The starting design was a 75-residue minibinder that laid two helices across the strands and loops of its target, a low-complexity protein from unclassified Nitrospinota.

Target sequence, possibly a single domain: MIRKMKVDNTAKILRQIEDKVKLNLIDINFSGLDLRGYDFKGMTLAKCNFHNASLAGVDMSGAFLAESNLSGAKLMGTKFRNAILNKANMSHADLTGADMSGASLQETDLSHSNLMKAALGNANLKLAKLVEANLKEASLSMANLQEANLQKADLGLALLIGTNFIKANLSHANLQGATYTRAQFNGANLTGIKGYYI

Starting binder: ESEKQKELKDAKKTLQRLIDDDDDDDDDDDDDDDDEEELEDATEKVNKITVDVDKANDEIIKVRFLLAEADQKLN

This is the structural model for those sequences.
Amino acid sequence: MIRKMKVDNTAKILRQIEDKVKLNLIDINFSGLDLRGYDFKGMTLAKCNFHNASLAGVDMSGAFLAESNLSGAKLMGTKFRNAILNKANMSHADLTGADMSGASLQETDLSHSNLMKAALGNANLKLAKLVEANLKEASLSMANLQEANLQKADLGLALLIGTNFIKANLSHANLQGATYTRAQFNGANLTGIKGYYI
Amino acid sequence: ESEKQKELKDAKKTLQRLIDDDDDDDDDDDDDDDDEEELEDATEKVNKITVDVDKANDEIIKVRFLLAEADQKLN
Repeated sequence: MIRKMKVDNTAKILRQIEDKVKLNLIDINFSGLDLRGYDFKGMTLAKCNFHNASLAGVDMSGAFLAESNLSGAKLMGTKFRNAILNKANMSHADLTGADMSGASLQETDLSHSNLMKAALGNANLKLAKLVEANLKEASLSMANLQEANLQKADLGLALLIGTNFIKANLSHANLQGATYTRAQFNGANLTGIKGYYI
Repeated sequence: ESEKQKELKDAKKTLQRLIDDDDDDDDDDDDDDDDEEELEDATEKVNKITVDVDKANDEIIKVRFLLAEADQKLN
């Protein structure tokens, strides 16, 4: 029975992680699990399913999470420093205060996520989807958001020093109170933007 | 790979330093053209190196997937 086999395999995998065994994983289903207290630092977790998982405060620094599903996950304060999240689904996730500094997030879906106070300095968000994301008080200094879709995103009070928004969609986004010294907006869609002053 | 990431990190440090120095230099009106050109050059360097880093990272991601698939077959 496929579902029973996957649950048994997942329990074995979690026991190995508790025993500090480094694993290279693909297509593992962790959806809905409480994973707080596990150490995923540096692990390969390709195409893994973390939908609605509880990961608050978990260390996933340096993890390879490309094409993984983290949609709806509880990621408050989760550490993703230098993680690879390319093409991951993080839509509707709670990333409040998460550390994503230096992360690779190309083509990642962060739409409708809560990134309030998240650290995204030097992150690569090229072509990411951030539609209606909450980025209030987030730090995106030196981040690459080329061609990202930030339609209706809330960047209020965000730090955008040197941030690259070339060709990004910032239509109806909020930049009120943001610091955007040396941010690049060449070719960006600024229709209806608030808080951007030339 | 590692060399391109270091090059990007160094270029970003240079750009950040130039941004910080610009904030401190309120007394000197006529040097603005040289400072602005230097900032623009540093910005362009960061953008160019970023393209090279992105291409290298795409190849690394392909290898990481292949390794994960191979490891799954062994487990």

Helix 1 rested on the target's Met142, Ile161 and Arg182. Helix 2 ran from that arginine, past the target's polar Gln184 and Asn124, over a largely hydrophobic patch around Phe64, and on to Ile26. All structures and binding outcomes here were computed, and none has experimental support. Each variant was compared with its parent, the best design up to that point.

Carrying L39I and D54N, the binder was predicted to bind more strongly than the starting design, and it became the parent. Ile39 kept the leucine's contact with target Arg182, and Asn54 kept the aspartate's hydrogen bond to target Asn124. Binder Lys12 stopped packing against target Met142. These contacts did not explain the gain.

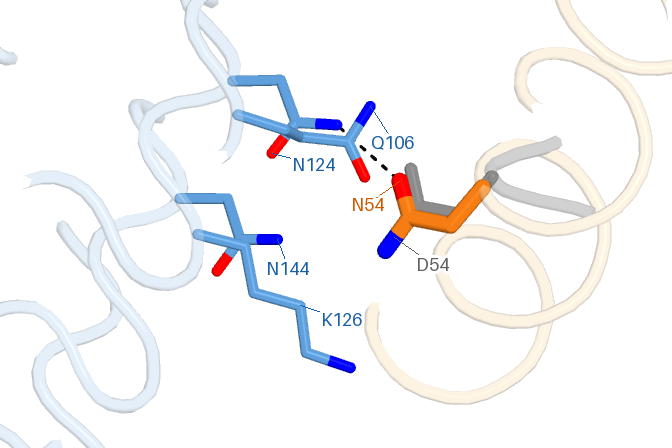
D54N, with the old side chain in gray, the new in orange, and target Gln106, Asn124, Lys126 and Asn144 in blue. Only one of the repeated predictions is pictured each time, with dashes for its possible hydrogen bonds; some don't hold up in repeat predictions, and the text doesn't count them.

The variant with D22E and E36S was judged better in predicted binding, and both substitutions were kept. The longer Glu22 preserved a salt bridge to target Arg182, while Ser36 replaced its own salt bridge to that arginine with a hydrogen bond. An acid and a small hydroxyl may have suited the arginine better than mutually repelling acids.

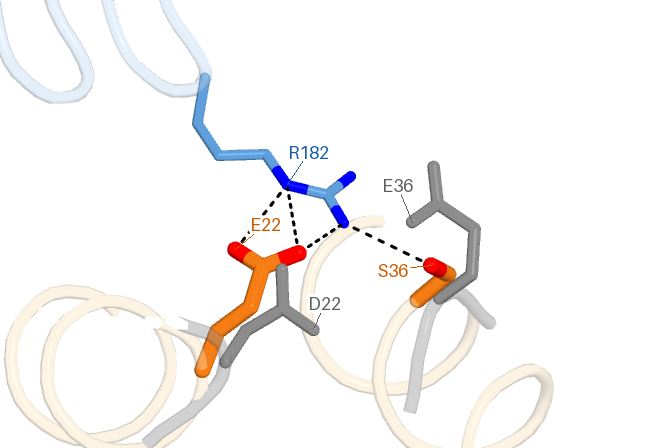
D22E and E36S beside target Arg182.

For the N47S and Q72F variant, predicted affinity fell sharply. The short Ser47 lost hydrogen bonds to target Asn164 and Gln184, and binder Thr43 also came away from Gln184. Phe72 lay against target Ile2, Arg3 and Ile26 but gave up a hydrogen bond to the Ile26 backbone. The added packing apparently could not repay the polar losses.

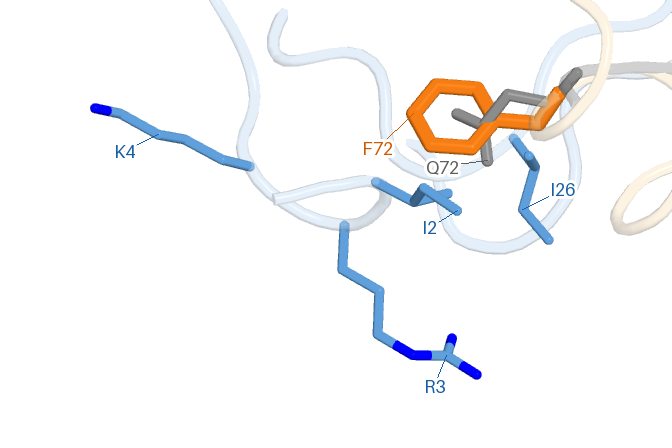
Q72F with target Ile2, Arg3, Lys4 and Ile26.

Where F65Q was made, modelled affinity dropped steeply, and the binder could no longer be placed reliably. Phe65 had covered target Ala46, Lys47, Phe64, Ala66 and Glu67. A flexible amide was probably a poor replacement for a broad ring on that surface.

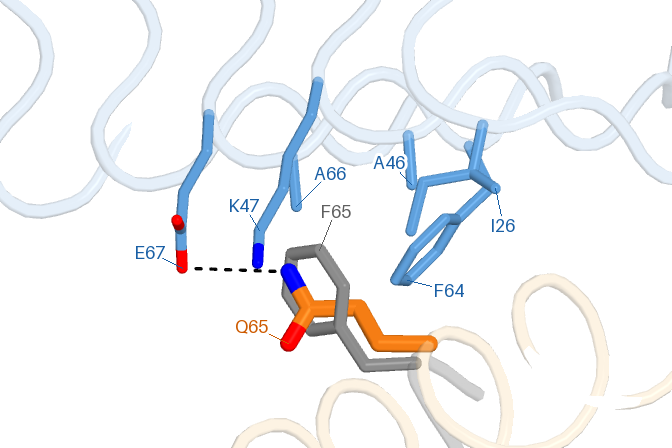
F65Q among target Ala46, Lys47, Phe64, Ala66 and Glu67.

With D21K, the binder was expected to bind much like the parent, which was retained. Neither side chain made lasting contact with the target, consistent with the charge reversal mattering little.

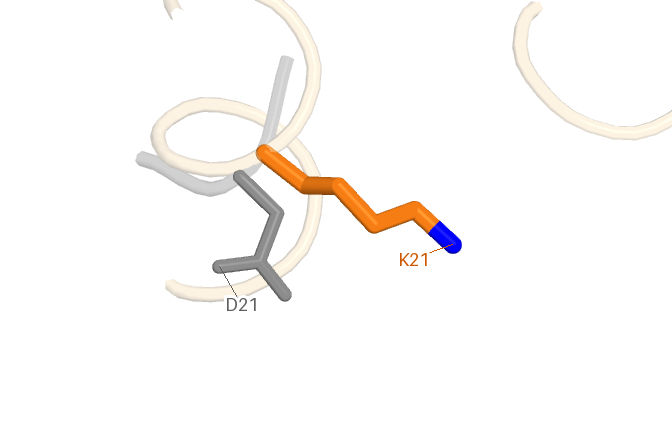
D21K, with no target residue near enough to draw.

Binding of the L15F and I19T variant was computed to be far worse, with no dependable bound structure. Leu15 had leaned on target Met142, and Ile19 on target Ile161 and Arg182. Either the bulkier ring or the smaller, more polar threonine could have unseated helix 1.

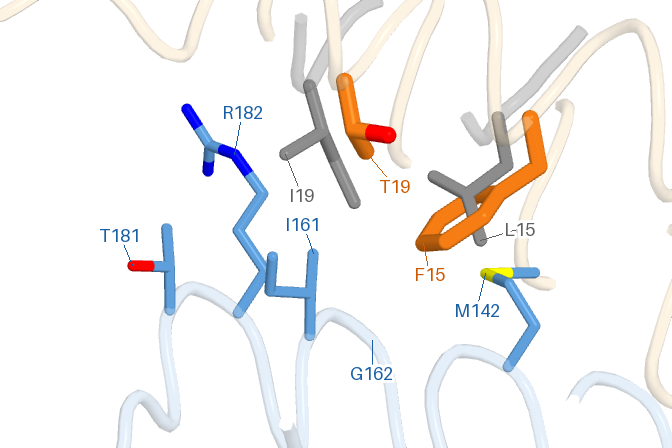
L15F and I19T near target Met142, Ile161 and Arg182.

For the Q16W and N54Q variant, predicted affinity fell. Trp16 extended the glutamine's contact with target Met142 to Ser141 and Ile161. Gln54, however, lost the hydrogen bond to target Asn124 and only brushed that area, suggesting that an extra methylene put its amide out of position.

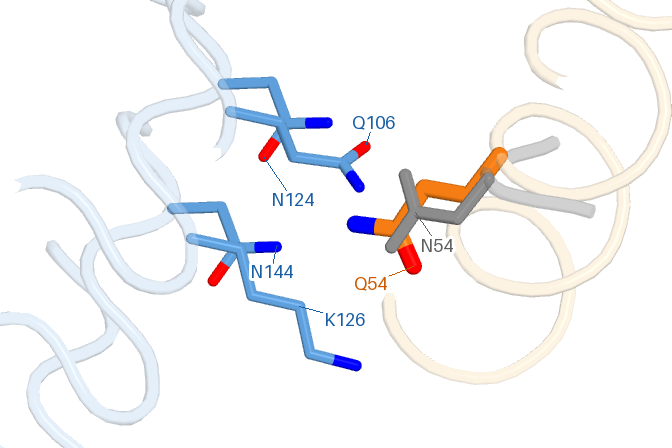
N54Q with target Gln106, Asn124, Lys126 and Asn144.

Where K12H and I61T were made, expected affinity declined greatly and the binder's position became uncertain. Lys12 had hydrogen-bonded to the target backbone at Asn122 and Met142, while Ile61 had nestled against target Phe64, Ile84 and Asn86. Histidine has less reach and threonine less hydrophobic surface, and either might have been responsible.

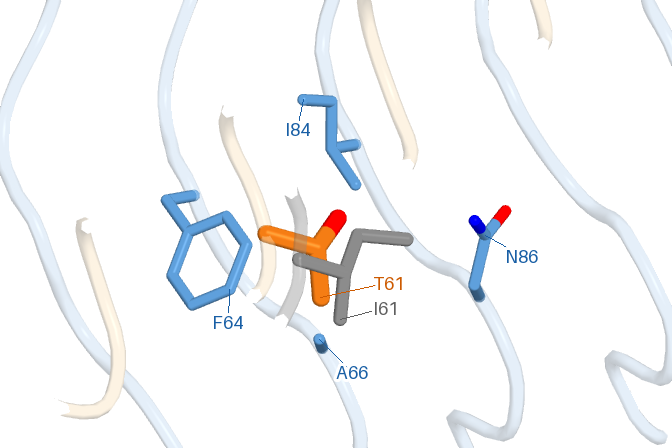
I61T facing target Phe64, Ala66, Ile84 and Asn86.

Carrying F65L and A68N, the binder was predicted to be much weaker, and no trustworthy complex emerged. Leucine removed the ring from the target's Phe64 patch, while asparagine put a larger, polar group where Ala68 had met target Ile26. The pairing left open whether leucine alone would serve.

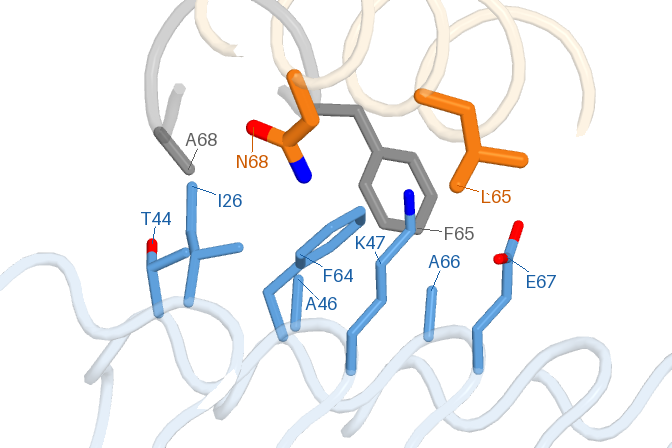
F65L and A68N near target Ile26, Ala46, Lys47 and Phe64.

The I39Q and N47L variant was judged far worse in modelled binding and had no well-defined placement. Ile39 had rested against target Arg182, and Asn47 had hydrogen-bonded to target Asn164 and Gln184. A leucine side chain cannot make those bonds, though the added polarity at binder position 39 may also have hurt.

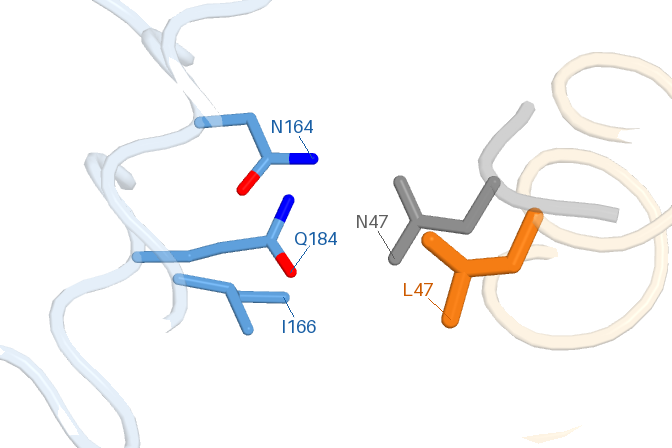
N47L with target Asn164, Ile166 and Gln184.

For the L15A and Q16D variant, computed affinity fell a long way, leaving the bound arrangement unresolved. Both original residues had pressed against target Met142. Shortening them, and bringing a charge beside the methionine, plausibly weakened that hydrophobic contact.

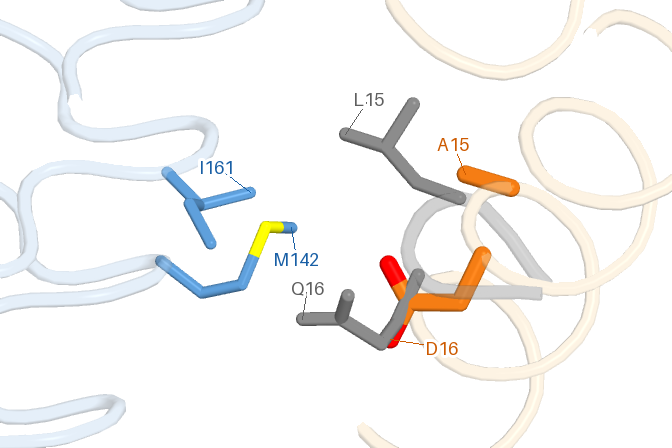
L15A and Q16D beside target Met142 and Ile161.

Where E69Y and Q72A were made, predicted affinity was roughly preserved, and the parent stayed. Glu69 had only grazed target Ile26 and Lys47, whereas Tyr69 lay on the former and hydrogen-bonded to the latter. Ala72 surrendered the glutamine's bond to the Ile26 backbone and most of its packing. Gain and loss may have cancelled.

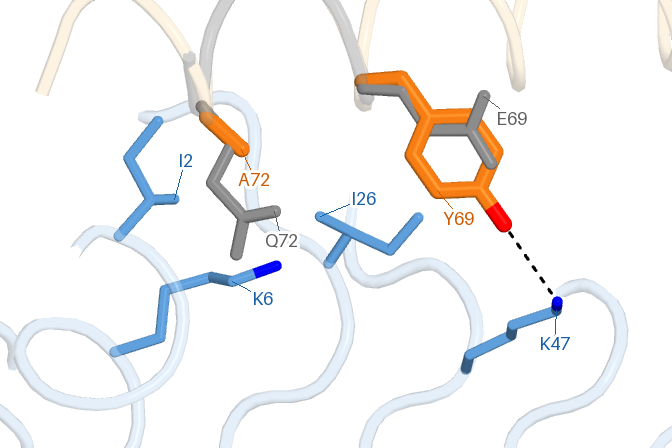
E69Y and Q72A with target Ile2, Lys6, Ile26 and Lys47.

With L15K and N54S, the binder was expected to bind far more weakly. Lys15 still met target Met142 and added a hydrogen bond to the backbone of target Gly162. Ser54 bonded to target Gln106 in place of Asn124, and binder Asn47 lost its bond to target Gln184. The new bonds seemingly did not make up for the old, although placing a charge against the methionine could also have been costly.

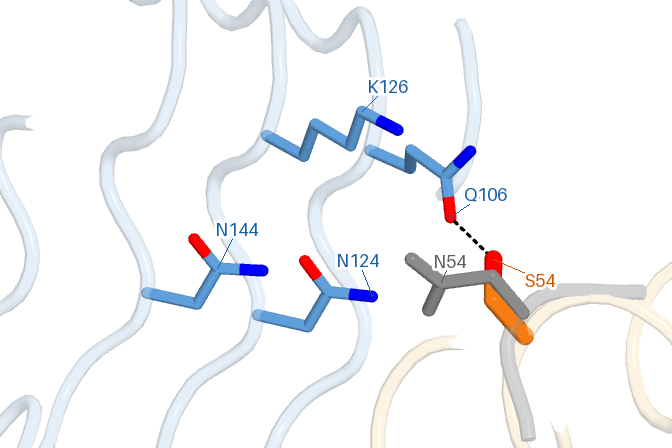
N54S among target Gln106, Asn124, Lys126 and Asn144.

The T50Q variant was computed to bind better and became the parent. Thr50 had scarcely reached target Asn144, whereas the longer glutamine settled against it, probably filling a gap with a group suited to polar surroundings.

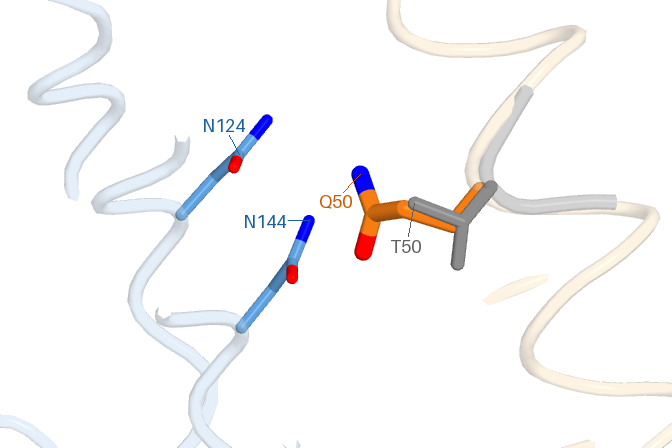
T50Q beside target Asn124 and Asn144.

For the L15F and Q50K variant, modelled affinity fell heavily, and no binding geometry could be trusted. Leu15 had contacted target Met142, and Gln50 target Asn144. Crowding by the ring would fit the earlier L15F variant too, but the lysine's charge was another possible cause.

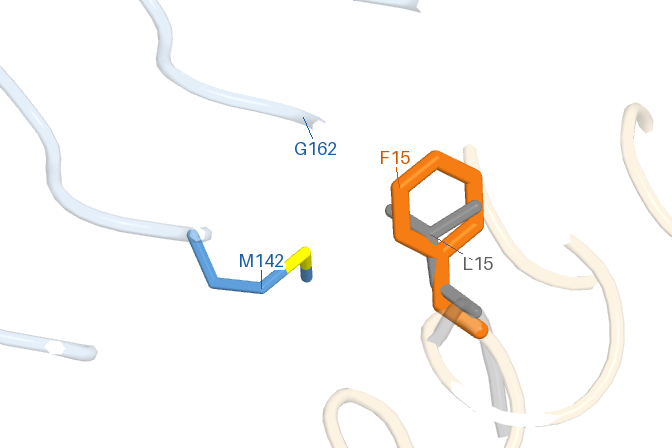
L15F with target Met142 and Gly162.

Where D35L and N57M were made, predicted affinity climbed, and both were carried forward. Asn57 had only skimmed target Ser104 and Gln106, while Met57 lay against target Ile84 and Ser104, extending the hydrophobic contact beside binder Ile61. Binder position 35 had no persistent target contact before or after, though leucine might have stabilized the helix, so the credit could not be divided.

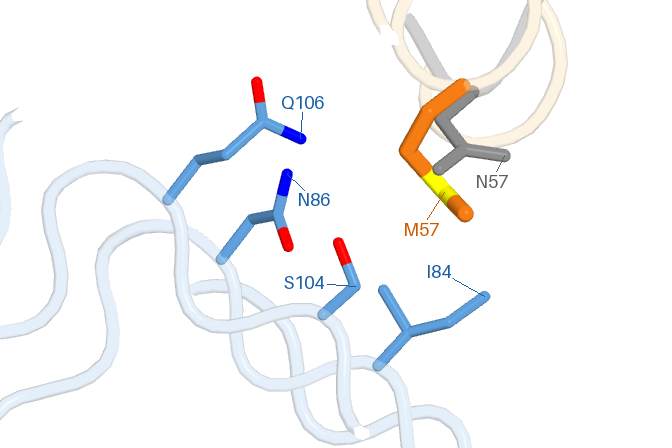
N57M near target Ile84, Asn86, Ser104 and Gln106.

Carrying Q50K and F65A, the binder was predicted to be far weaker and could not be positioned with any certainty. Alanine stripped the ring from the target's Phe64 patch, and lysine replaced the glutamine against target Asn144. Given the F65Q result, losing the ring may have been enough.

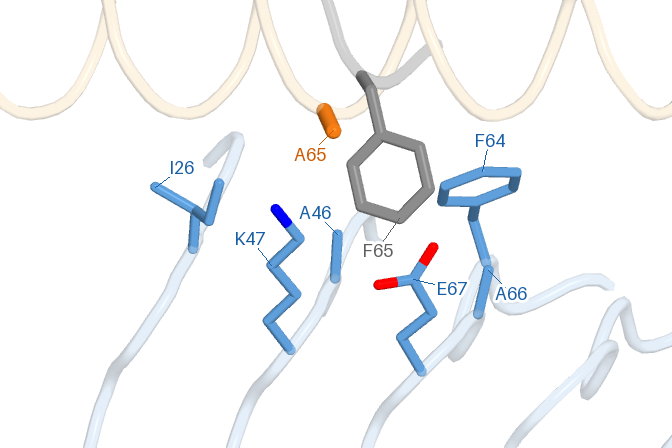
F65A among target Ala46, Lys47, Phe64, Ala66 and Glu67.

The Q16A variant was judged about equivalent in predicted binding and was not adopted. Ala16 kept only a faint version of the glutamine's contact with target Met142, which suggested that this contact contributed little.

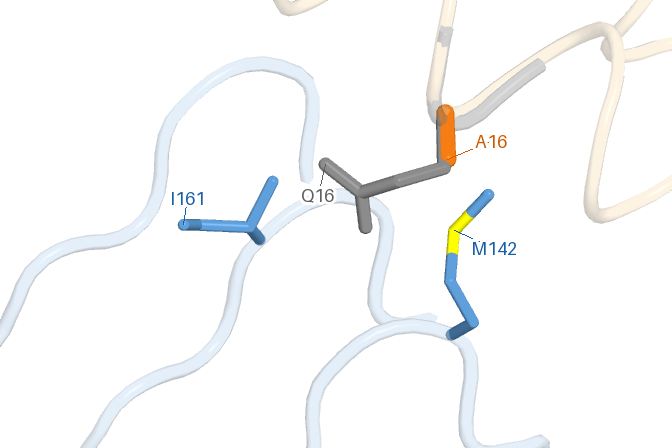
Q16A beside target Met142 and Ile161.

The best design overall combined D22E, D35L, E36S, L39I, T50Q, D54N and N57M. It was predicted to bind far better than the starting design, with a confidently modelled interface.

Final binder: ESEKQKELKDAKKTLQRLIDDEDDDDDDDDDDDDLSEEIEDATEKVNKIQVDVNKAMDEIIKVRFLLAEADQKLN

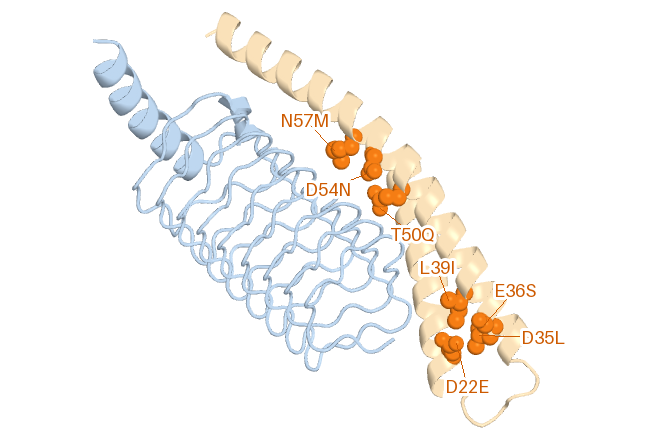
The whole final complex, with the target in pale blue, the binder in pale orange and side chains that differ from the start as orange spheres.

The predictions favored a binder that covered the target's Phe64 and Ile84 region with hydrophobic side chains: Phe65, Ile61 and Met57. Along the polar middle they favored amides of suitable length, with binder Asn47 at target Gln184, Gln50 at Asn144 and Asn54 at Asn124. Target Arg182 was best served by binder Glu22, Ser36 and Ile39, and target Met142 and Ile161 by the aliphatic Leu15 and Ile19. Of these preferences, only Phe65 and Gln50 were isolated by single substitutions, and the rest were inferred from pairs.

The clearest thing to avoid was losing the ring at binder position 65. Paired variants also argued against replacing Leu15 or Asn47, resizing Asn54, or putting lysine at 50 or threonine at 19 or 61. Lysine at 21, alanine at 16, and Tyr69 together with Ala72 were tolerated without benefit. Added contacts were predicted to pay where the existing hydrogen bonds and hydrophobic cover survived.